# Fitting a nanobody to the antitoxin HipB

How does a protein grip a surface where charged and oily side chains lie side by side? Covering a hydrophobic group is generally favorable, but taking water away from a charge is costly unless a partner replaces it. That is the problem at this site on HipB, an HTH-type transcriptional regulator and antitoxin from Rhodobacterales, where arginines and lysines sit among isoleucine, methionine and leucine.

The target sequence is: MMSKQETIRSAKEIGAVIRKRRKALGITQKMLALQTGISVPTIIAVERGNEKSGIGVALALCEGLGIELTAGF

The starting nanobody is: EVQLVESGGGLVQPGGSLTLSCAASGFTISSSFMAWYRQAPGKKRELVAGILSSGLTGYMDSVKGRFTISRDNAKNSVYLQMNSLRAEDTAVYYCARDETQDDGESEYFDSWGQGTLVTVSS

Predicted structure:
């Protein structure tokens, strides 16, 4: 399976990637909450780029959606 | 007009099983996200299980492996099979149609049934 690479530079950008992947999989925010144990309000905030949600939550959402994060330097 | 009628609740011993049913009229359940919620005394209503129009299901952590949501499109009905019941599963269970768009209010739902009481006690 070929993977797509996107550069992430901000909370808005990772939130957009999470939302885009979730919608591509055809699941709702409520279904993602059931799958990950993360509350719906938190999922909404992360998808909108709220910086206060914490990187740990964003990583957990990425794991639940099968998003692989890589670092380039 | 949309109606949801839950049934199948009752008194059951710990470790027991119940099947909840939700008969829908006024819409086709296969086109909606259908869900079961529950509300225990003194607690907020919580999402227990959901089934997407695609057939994908999901469950809250505390019921995974014990509860199964399903639907029968021919009968326009949704079911919740509850096995290995525990005292903490005691609640009023609600069937809901949820047409909430992304970023909707966290407790918003189109339609609710009247609920069916499940009591788990020895």
């Amino acid at each position: 399976m070929m993977s797509k690479q996107e550069t992430i530079r901000s909370a808005k950008e990772i939130g957009a990637v999470i939302r885009k992947r979730r919608k591509a999989l055809g699941i709702t925010q409520k279904m993602l909450a059931l799958q990950t144990g993360i509350s719906v309000p938190t999922i909404i905030a992360v998808e909108r780029g709220n910086e206060k949600s914490g990187i740990g939550v964003a990583l957990a959402l990425c794991e639940g959606l099968g998003i692989e994060l890589t670092a380039g330097f | 007009e949309v109606q949801l009628v839950e049934s199948g609740g009752g008194l059951v011993q710990p470790g027991g099983s119940l099947t909840l049913s939700c008969a829908a009229s006024g819409f086709t359940i296969s086109s909606s996200f259908m869900a079961w919620y529950r509300q225990a005394p003194g607690k907020k209503r919580e999402l227990v299980a959901g089934i997407l129009s695609s057939g994908l299901t999901g469950y809250m952590d505390s019921v995974k492996g014990r509860f199964t949501i399903s639907r029968d499109n021919a009968k326009n009905s949704v079911y919740l099979q509850m096995n290995s019941l525990r005292a903490e599963d005691t609640a009023v269970y609600y069937c809901a149609r949820d047409e909430t768009q992304d970023d909707g209010e966290s407790e918003y739902f189109d339609s609710w049934g009247q609920g069916t009481l499940v009591t788990v006690s020895s």

All the structures and binding effects described here are computed estimates, and experiments would be needed to confirm them. Each round mutates the incumbent, the best design so far, and is compared with it. Numbering is sequential along each chain and follows no antibody scheme. Residues belong to the nanobody unless assigned to the target, HipB.

## CDR1 and CDR2

What happens with leucine in place of Gly50 and phenylalanine in place of Leu52? Predicted binding is weaker, so the starting design stays. In its CDR2, Gly50 grazes the target's Met31 and Leu34, while Leu52 rests against the target's Ile27 and Met31. Both mutations add bulk and may crowd this hydrophobic patch, but the variant has no reliable modelled pose to confirm that.

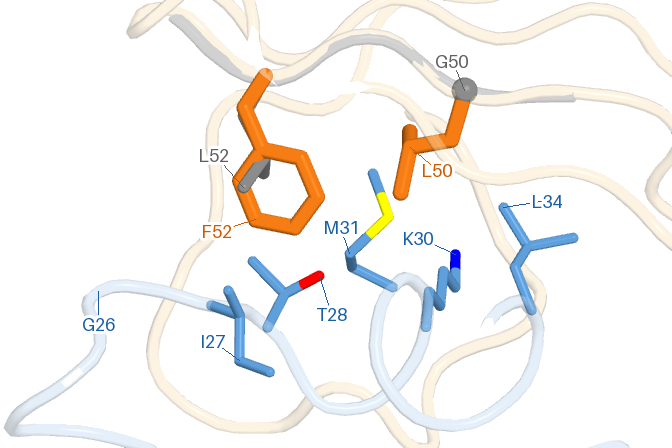
Phenylalanine in place of Leu52 and leucine in place of Gly50 are laid onto the earlier pose, with old side chains gray, new ones orange, and target residues, including Ile27, Met31 and Leu34, blue. Each close-up shows one of several predicted models, with close polar atoms joined by dashes; the discussion ignores those that don't recur across predictions.

How does the design fare with tyrosine in place of Phe33 and serine in place of Thr57? The pair is predicted to impair binding and is dropped. Phe33 in CDR1 lies against the target's Lys30, and Thr57 in CDR2 makes a backbone hydrogen bond to the target's Gln35. The mutations only add a hydroxyl and remove a methyl group, yet the variant cannot be placed with confidence, and the cause remains open.

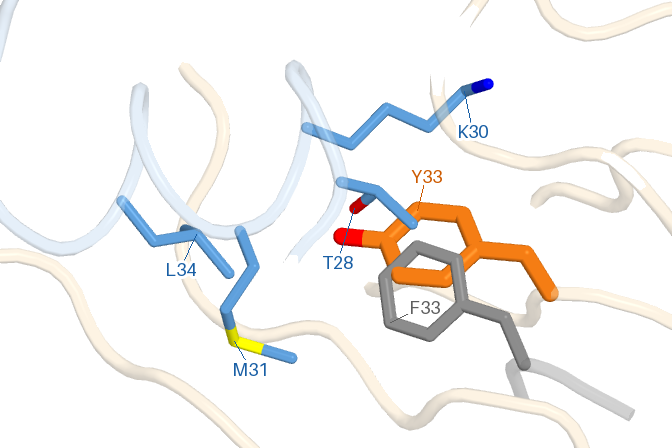
Tyrosine in place of Phe33 is shown with the target's Thr28, Lys30, Met31 and Leu34.

## The loops around the target's Lys30

What does isoleucine in place of Asp110 do? Predicted affinity rises, and this variant becomes the incumbent. The CDR3 aspartate has no lasting contact with HipB, whereas isoleucine just reaches the target's Lys30, and Thr100 now settles against that lysine too. So light a touch suggests that the benefit is partly indirect, perhaps through the way the loop sits.

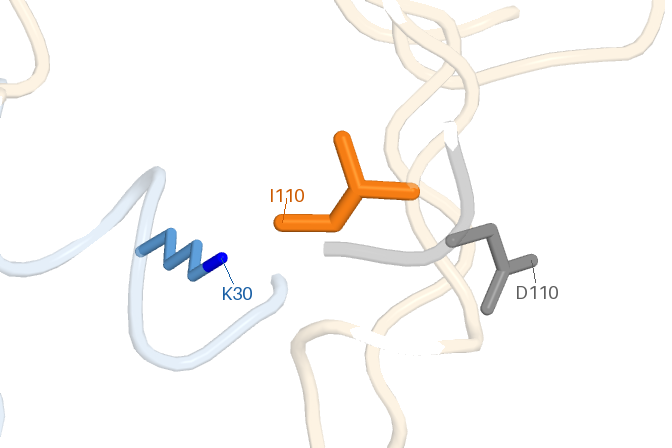
Isoleucine in place of Asp110 appears beside the target's Lys30.

What follows from alanine in place of Gly58 and leucine in place of Asp102? Predicted affinity falls sharply, and neither is kept. Asp102 in CDR3 forms salt bridges with the target's Arg19, Arg22 and Lys23, which uncharged leucine cannot do. Gly58 in CDR2 skims the target's Met31, Leu34 and Gln35, where even a methyl group might intrude. Lost charge pairing is a plausible cause, though there is no dependable pose and the mutations are not tested apart.

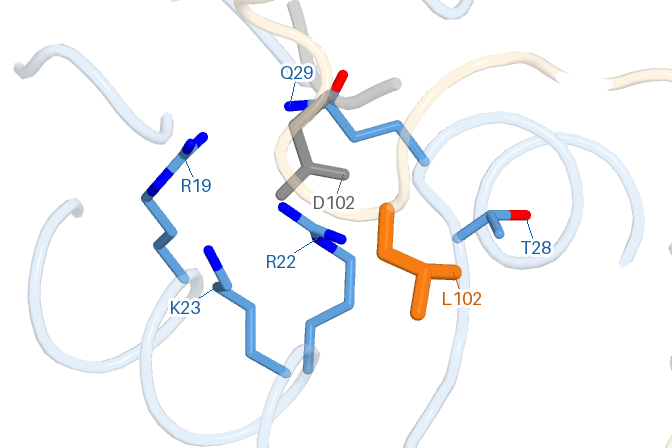
Leucine in place of Asp102 is laid onto the earlier pose near the target's Arg19, Arg22 and Lys23.

What about tyrosine in place of Ser32, leucine in place of Glu99 and aspartate in place of Thr100? Together they are expected to enhance affinity, and all pass into the incumbent. Position 100 trades a hydrogen bond to the target's Lys30 for one to its Thr28, and lies against both. Leu52 also gains contact with that threonine, while framework Leu47 loses contact with the lysine. Positions 32 and 99 have no steady contact before or after, but could influence loop shape or overall charge, so no single mutation earns the credit.

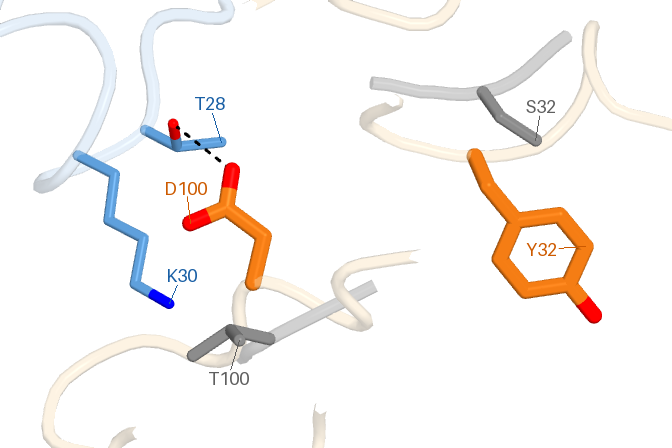
Aspartate in place of Thr100 and tyrosine in place of Ser32 are drawn with the target's Thr28 and Lys30.

How do glutamine in place of Phe33, glutamine in place of Ser106 and tyrosine in place of Ile110 compare with the incumbent? Predicted binding is much weaker, and the set is discarded. It removes the ring lying on the target's Lys30 and puts a larger residue at 110, at the fringe of the same lysine. Ser106 has no regular partner on HipB. The lysine's surroundings may be disturbed, but no trustworthy pose shows how.

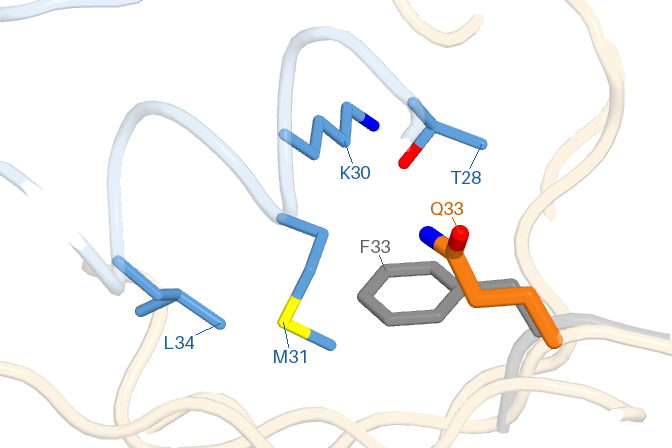
Glutamine in place of Phe33 is superimposed on the earlier pose by the target's Thr28, Lys30, Met31 and Leu34.

What is the effect of glycine in place of Leu56 and valine in place of Ile110? They are expected to reduce affinity greatly, so the incumbent stands. Leu56 in CDR2 covers the target's Ile27 and Met31, whereas glycine only brushes the methionine. Valine touches the target's Lys30 lightly, as isoleucine does. Elsewhere, Leu47 regains that lysine and Leu52 loses the target's Thr28. The missing hydrophobic cover at 56 seems the likeliest cost, though valine may contribute.

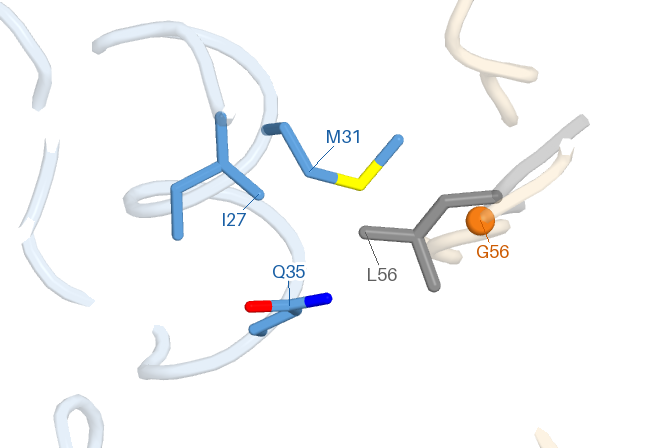
Glycine in place of Leu56 is shown with the target's Ile27, Met31 and Gln35.

Where do methionine in place of Phe33 and threonine in place of Asp100 lead? Predicted affinity is higher, and both are carried forward. The restored threonine hydrogen bonds to the target's Lys30 again, while methionine only grazes that lysine and the target's Thr28. Leu47 recovers its contact with the lysine, and Leu52 leaves the target's Thr28. Farther along CDR3, Asp103 gains packing against the target's Ile44 and a salt bridge to its Arg48. Since position 33 itself makes less contact, the gain may reflect better seating of the whole interface.

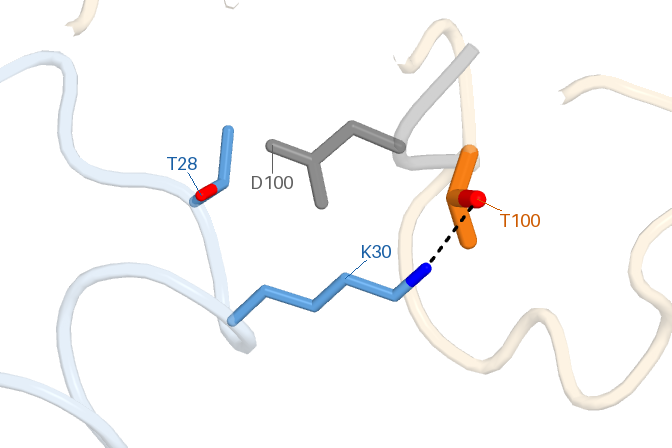
Threonine in place of Asp100 appears with the target's Thr28 and Lys30.

## The CDR3 aspartates and their surroundings

What comes of leucine in place of Gly50, glutamate in place of Gly58 and leucine in place of Asp103? The combination is predicted to impair binding severely and is set aside. Asp103 forms salt bridges with the target's Arg19 and Arg48 and hydrogen bonds with its Gln29. Leucine removes that charge, while both glycines acquire sizeable side chains near the target's Met31 and Leu34. Any of these could hurt, and the variant's placement is too uncertain to say which.

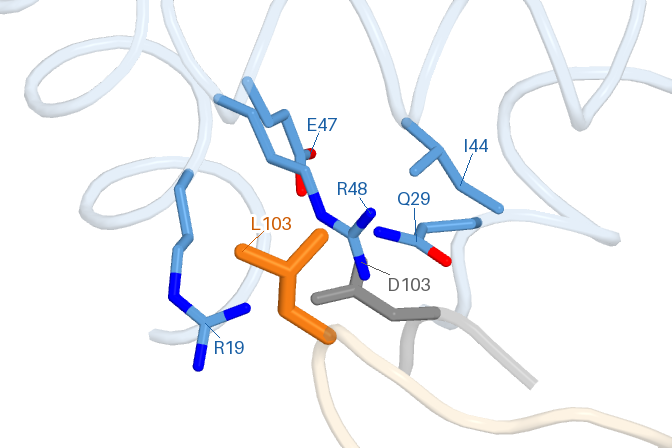
Leucine in place of Asp103 is drawn among the target's Arg19, Gln29, Ile44, Glu47 and Arg48.

What does tyrosine in place of Asp103 do on its own? Predicted affinity is far lower, so aspartate stays. Tyrosine keeps the backbone hydrogen bond to the target's Gln29, lies against its Val40 and Ile44, and removes a negative charge near its Glu47. However, the salt bridges to the target's Arg19 and Arg48 vanish. Other contacts shift too: Gln101 gains a backbone hydrogen bond, but Asp102 now approaches the target's Glu47, and Leu56 and Thr100 lose packing. Charge pairing here appears to be worth more than an aromatic ring's added surface.

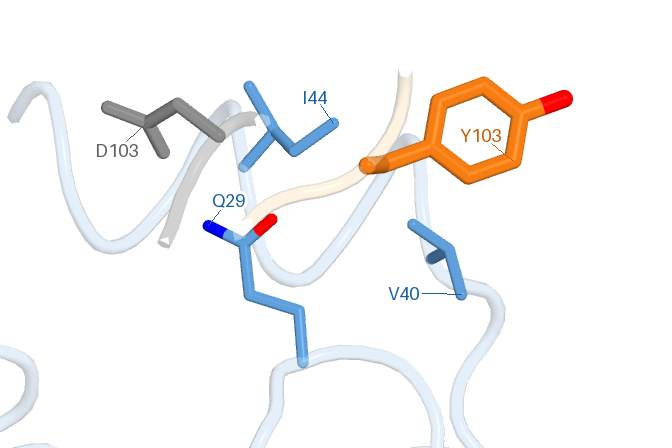
Tyrosine in place of Asp103 is shown with the target's Gln29, Val40 and Ile44, the old binder laid onto the new pose.

How does the nanobody respond to glutamine in place of Leu56, methionine in place of Gly58 and tryptophan in place of Asp98? Its predicted affinity falls steeply, leaving the incumbent unchanged. Asp98 lies against the target's Lys30 and forms a salt bridge with it, which bulky, neutral tryptophan cannot reproduce. The other mutations add polarity and bulk beside the target's Met31. With no credible pose, all remain possible causes.

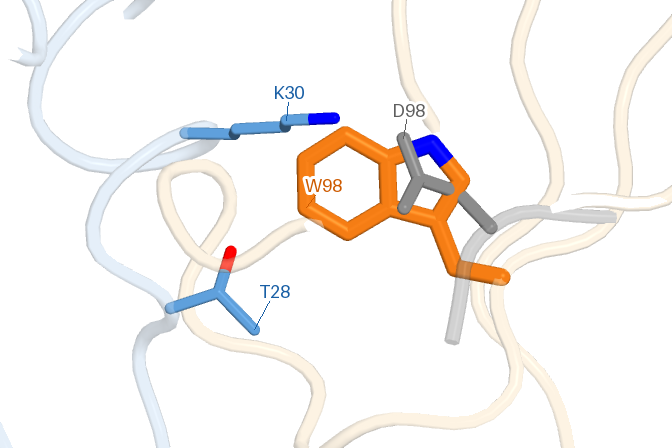
Tryptophan in place of Asp98 is laid onto the earlier pose beside the target's Thr28 and Lys30.

What happens with aspartate in place of Thr100, this time alongside asparagine in place of Ser106? Predicted binding is far weaker, and both are dropped. Aspartate again turns to the target's Thr28, but now keeps no contact with its Lys30. Leu56 also stops packing against the target's Ile27, as does Asp103 against the target's Ile44 and Arg48. Position 106 has no steady contact either way. Because Asp100 appears in an earlier favorable set, its effect may depend on its neighbors, or the accompanying mutations may decide both outcomes.

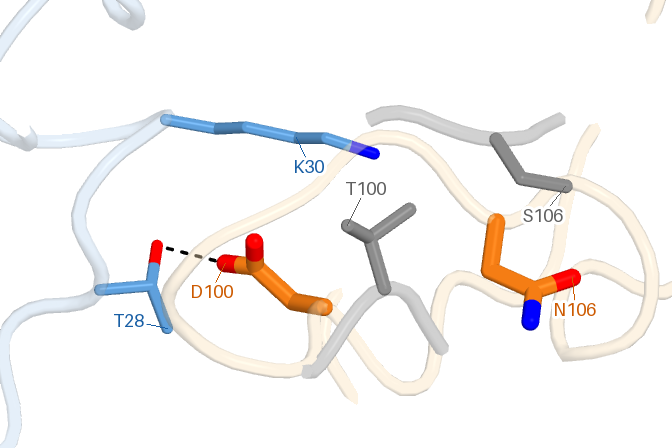
Aspartate in place of Thr100 and asparagine in place of Ser106 appear with the target's Thr28 and Lys30.

And valine in place of Leu56, threonine in place of Asp103 and aspartate in place of Ile110? These are expected to reduce affinity substantially, and none is retained. They shorten the side chain over the target's Ile27 and Met31, remove the charge paired with its Arg19 and Arg48, and undo the earlier favorable mutation at 110. Each is a plausible cost, although the new contacts cannot be modelled reliably.

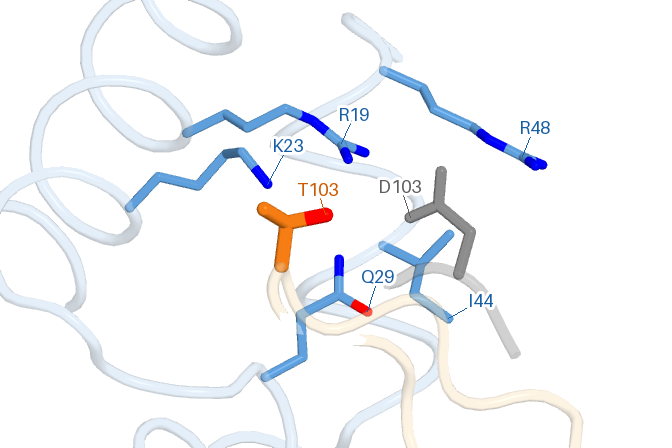
Threonine in place of Asp103 is overlaid on the earlier pose near the target's Arg19, Gln29, Ile44 and Arg48.

## CDR2 and the hydrophobic patch

What results from histidine in place of Leu52 and alanine in place of Gly58? Predicted affinity is much lower, so the incumbent remains. Leu52 rests on the target's Met31, and Gly58 skims the same patch. A polar ring may suit methionine less well, and alanine may lack room, but no convincing pose is available to test either idea.

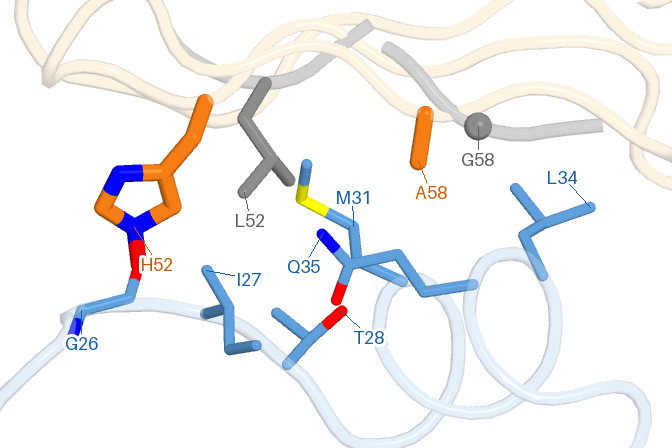
Histidine in place of Leu52 and alanine in place of Gly58 are shown with the target's Ile27, Met31, Leu34 and Gln35.

How do phenylalanine in place of Leu52, glutamine in place of Leu56 and arginine in place of Tyr59 fare? They are predicted to impair binding markedly and are not kept. Phenylalanine reaches the target's Leu34 as well as its Met31, Arg59 forms a backbone hydrogen bond with that leucine, and Met33 and Met60 gain packing. Yet Gln56 has no steady contact, Thr57 and framework Lys64 lose their hydrogen bonds, and Asp102 loses its salt bridge to the target's Arg19. The new contacts apparently fail to repay those they displace.

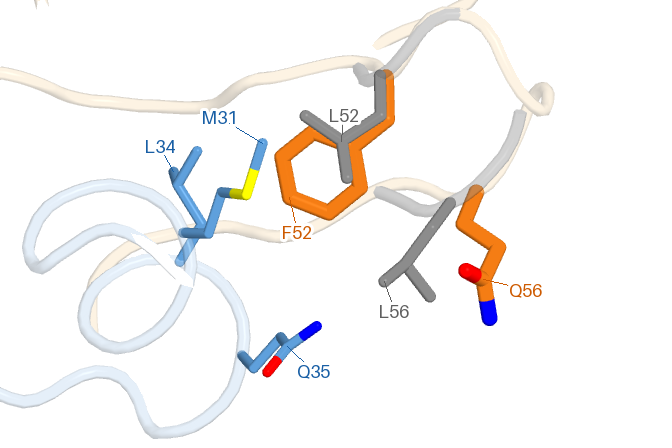
Phenylalanine in place of Leu52 and glutamine in place of Leu56 appear with the target's Met31, Leu34 and Gln35, the old binder laid onto the new pose.

What if arginine in place of Tyr59 comes with leucine in place of Ile110? Predicted binding is much weaker, and the pair is rejected. As before, position 59 only brushes the target's Leu34 and position 110 its Lys30. Glu105 gains contact with the target's Ile44, while Lys64 loses its hydrogen bond to the backbone of the target's Leu34. That bond disappears in both Arg59 variants, but such modest shifts do not readily explain so large an effect.

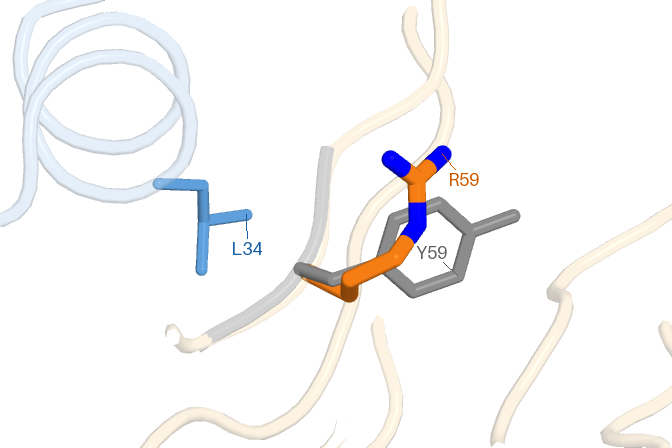
Arginine in place of Tyr59 is drawn beside the target's Leu34.

What do isoleucine in place of Leu52, phenylalanine in place of Thr57 and glutamine in place of Asp98 bring? Predicted affinity falls a long way, and the incumbent holds. Glutamine is polar but cannot replace the salt bridge to the target's Lys30. The CDR2 mutations alter branching beside the target's Met31 and add bulk where the backbone bonds to its Gln35. The pose is uncertain, and the effects cannot be separated.

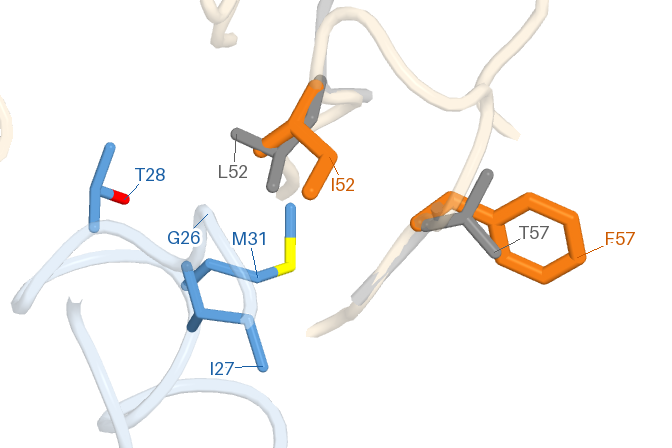
Isoleucine in place of Leu52 and phenylalanine in place of Thr57 are shown with the target's Gly26, Ile27, Thr28 and Met31.

## CDR3 beside the target's Gln29

What is the effect of glycine in place of Gln101? This mutation alone is expected to reduce affinity greatly, so glutamine stays. Gln101 only grazes the target's Gln29, and glycine makes no steady contact. Beyond that, Asp103 loses its packing against the target's Ile44 and Arg48, and Thr57 its backbone bond to the target's Gln35. Glycine's flexibility may loosen the stretch of loop that presents the neighboring aspartates.

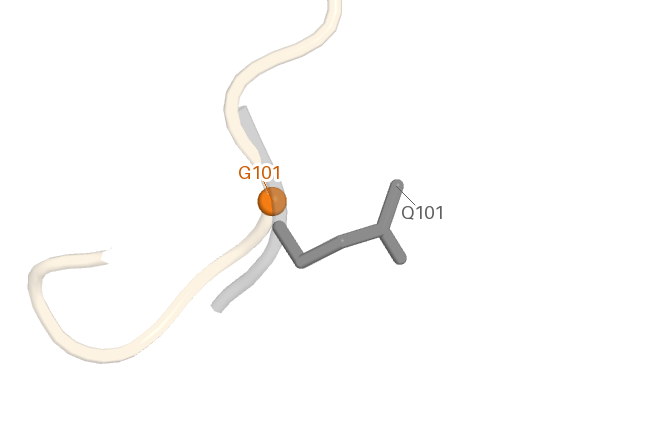
Glycine in place of Gln101 is shown with no target residue near enough to draw.

## The whole interface

The best design overall is the one from the eighth round: EVQLVESGGGLVQPGGSLTLSCAASGFTISSYMMAWYRQAPGKKRELVAGILSSGLTGYMDSVKGRFTISRDNAKNSVYLQMNSLRAEDTAVYYCARDLTQDDGESEYFISWGQGTLVTVSS

It carries tyrosine in place of Ser32, methionine in place of Phe33, leucine in place of Glu99 and isoleucine in place of Asp110. Its predicted binding is far stronger than that of the start, and its interface is modelled with moderate confidence.

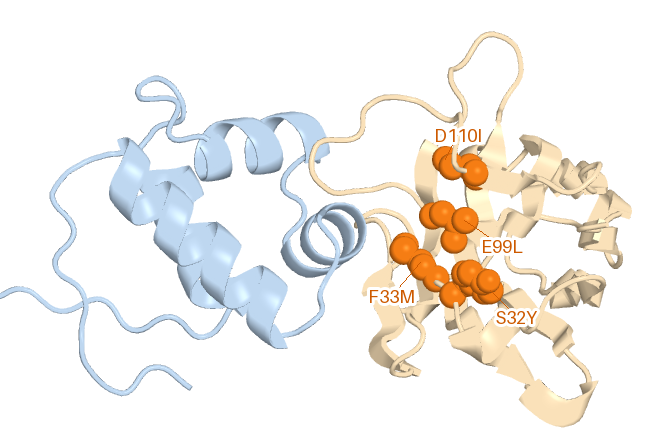
The final complex shows the target in pale blue and the nanobody in pale orange, with side chains that differ from the start as orange spheres.

So what does HipB want from a binder? The predictions favor an acidic CDR3, with Asp98 facing the target's Lys30, Asp102 facing its Arg19, Arg22 and Lys23, and Asp103 facing its Arg19 and Arg48. The case is clearest for Asp103, the only one of these mutated alone. In the model, the target's Lys30 also receives hydrogen bonds from Thr100 and framework Tyr37, with Leu47 alongside. Supporting positions matter too: glutamine is favored over glycine at 101, and isoleucine over aspartate at 110.

Over the target's Ile27, Met31 and Leu34, the favored arrangement keeps leucines at 47, 52 and 56 and glycines at 50 and 58, edged by hydrogen bonds from Thr57 and Lys64. Although much of the evidence comes from combined mutations, the predictions argue against enlarging those glycines, making Leu56 smaller or polar, putting arginine at 59, or trading the salt-bridging aspartates for neutral side chains.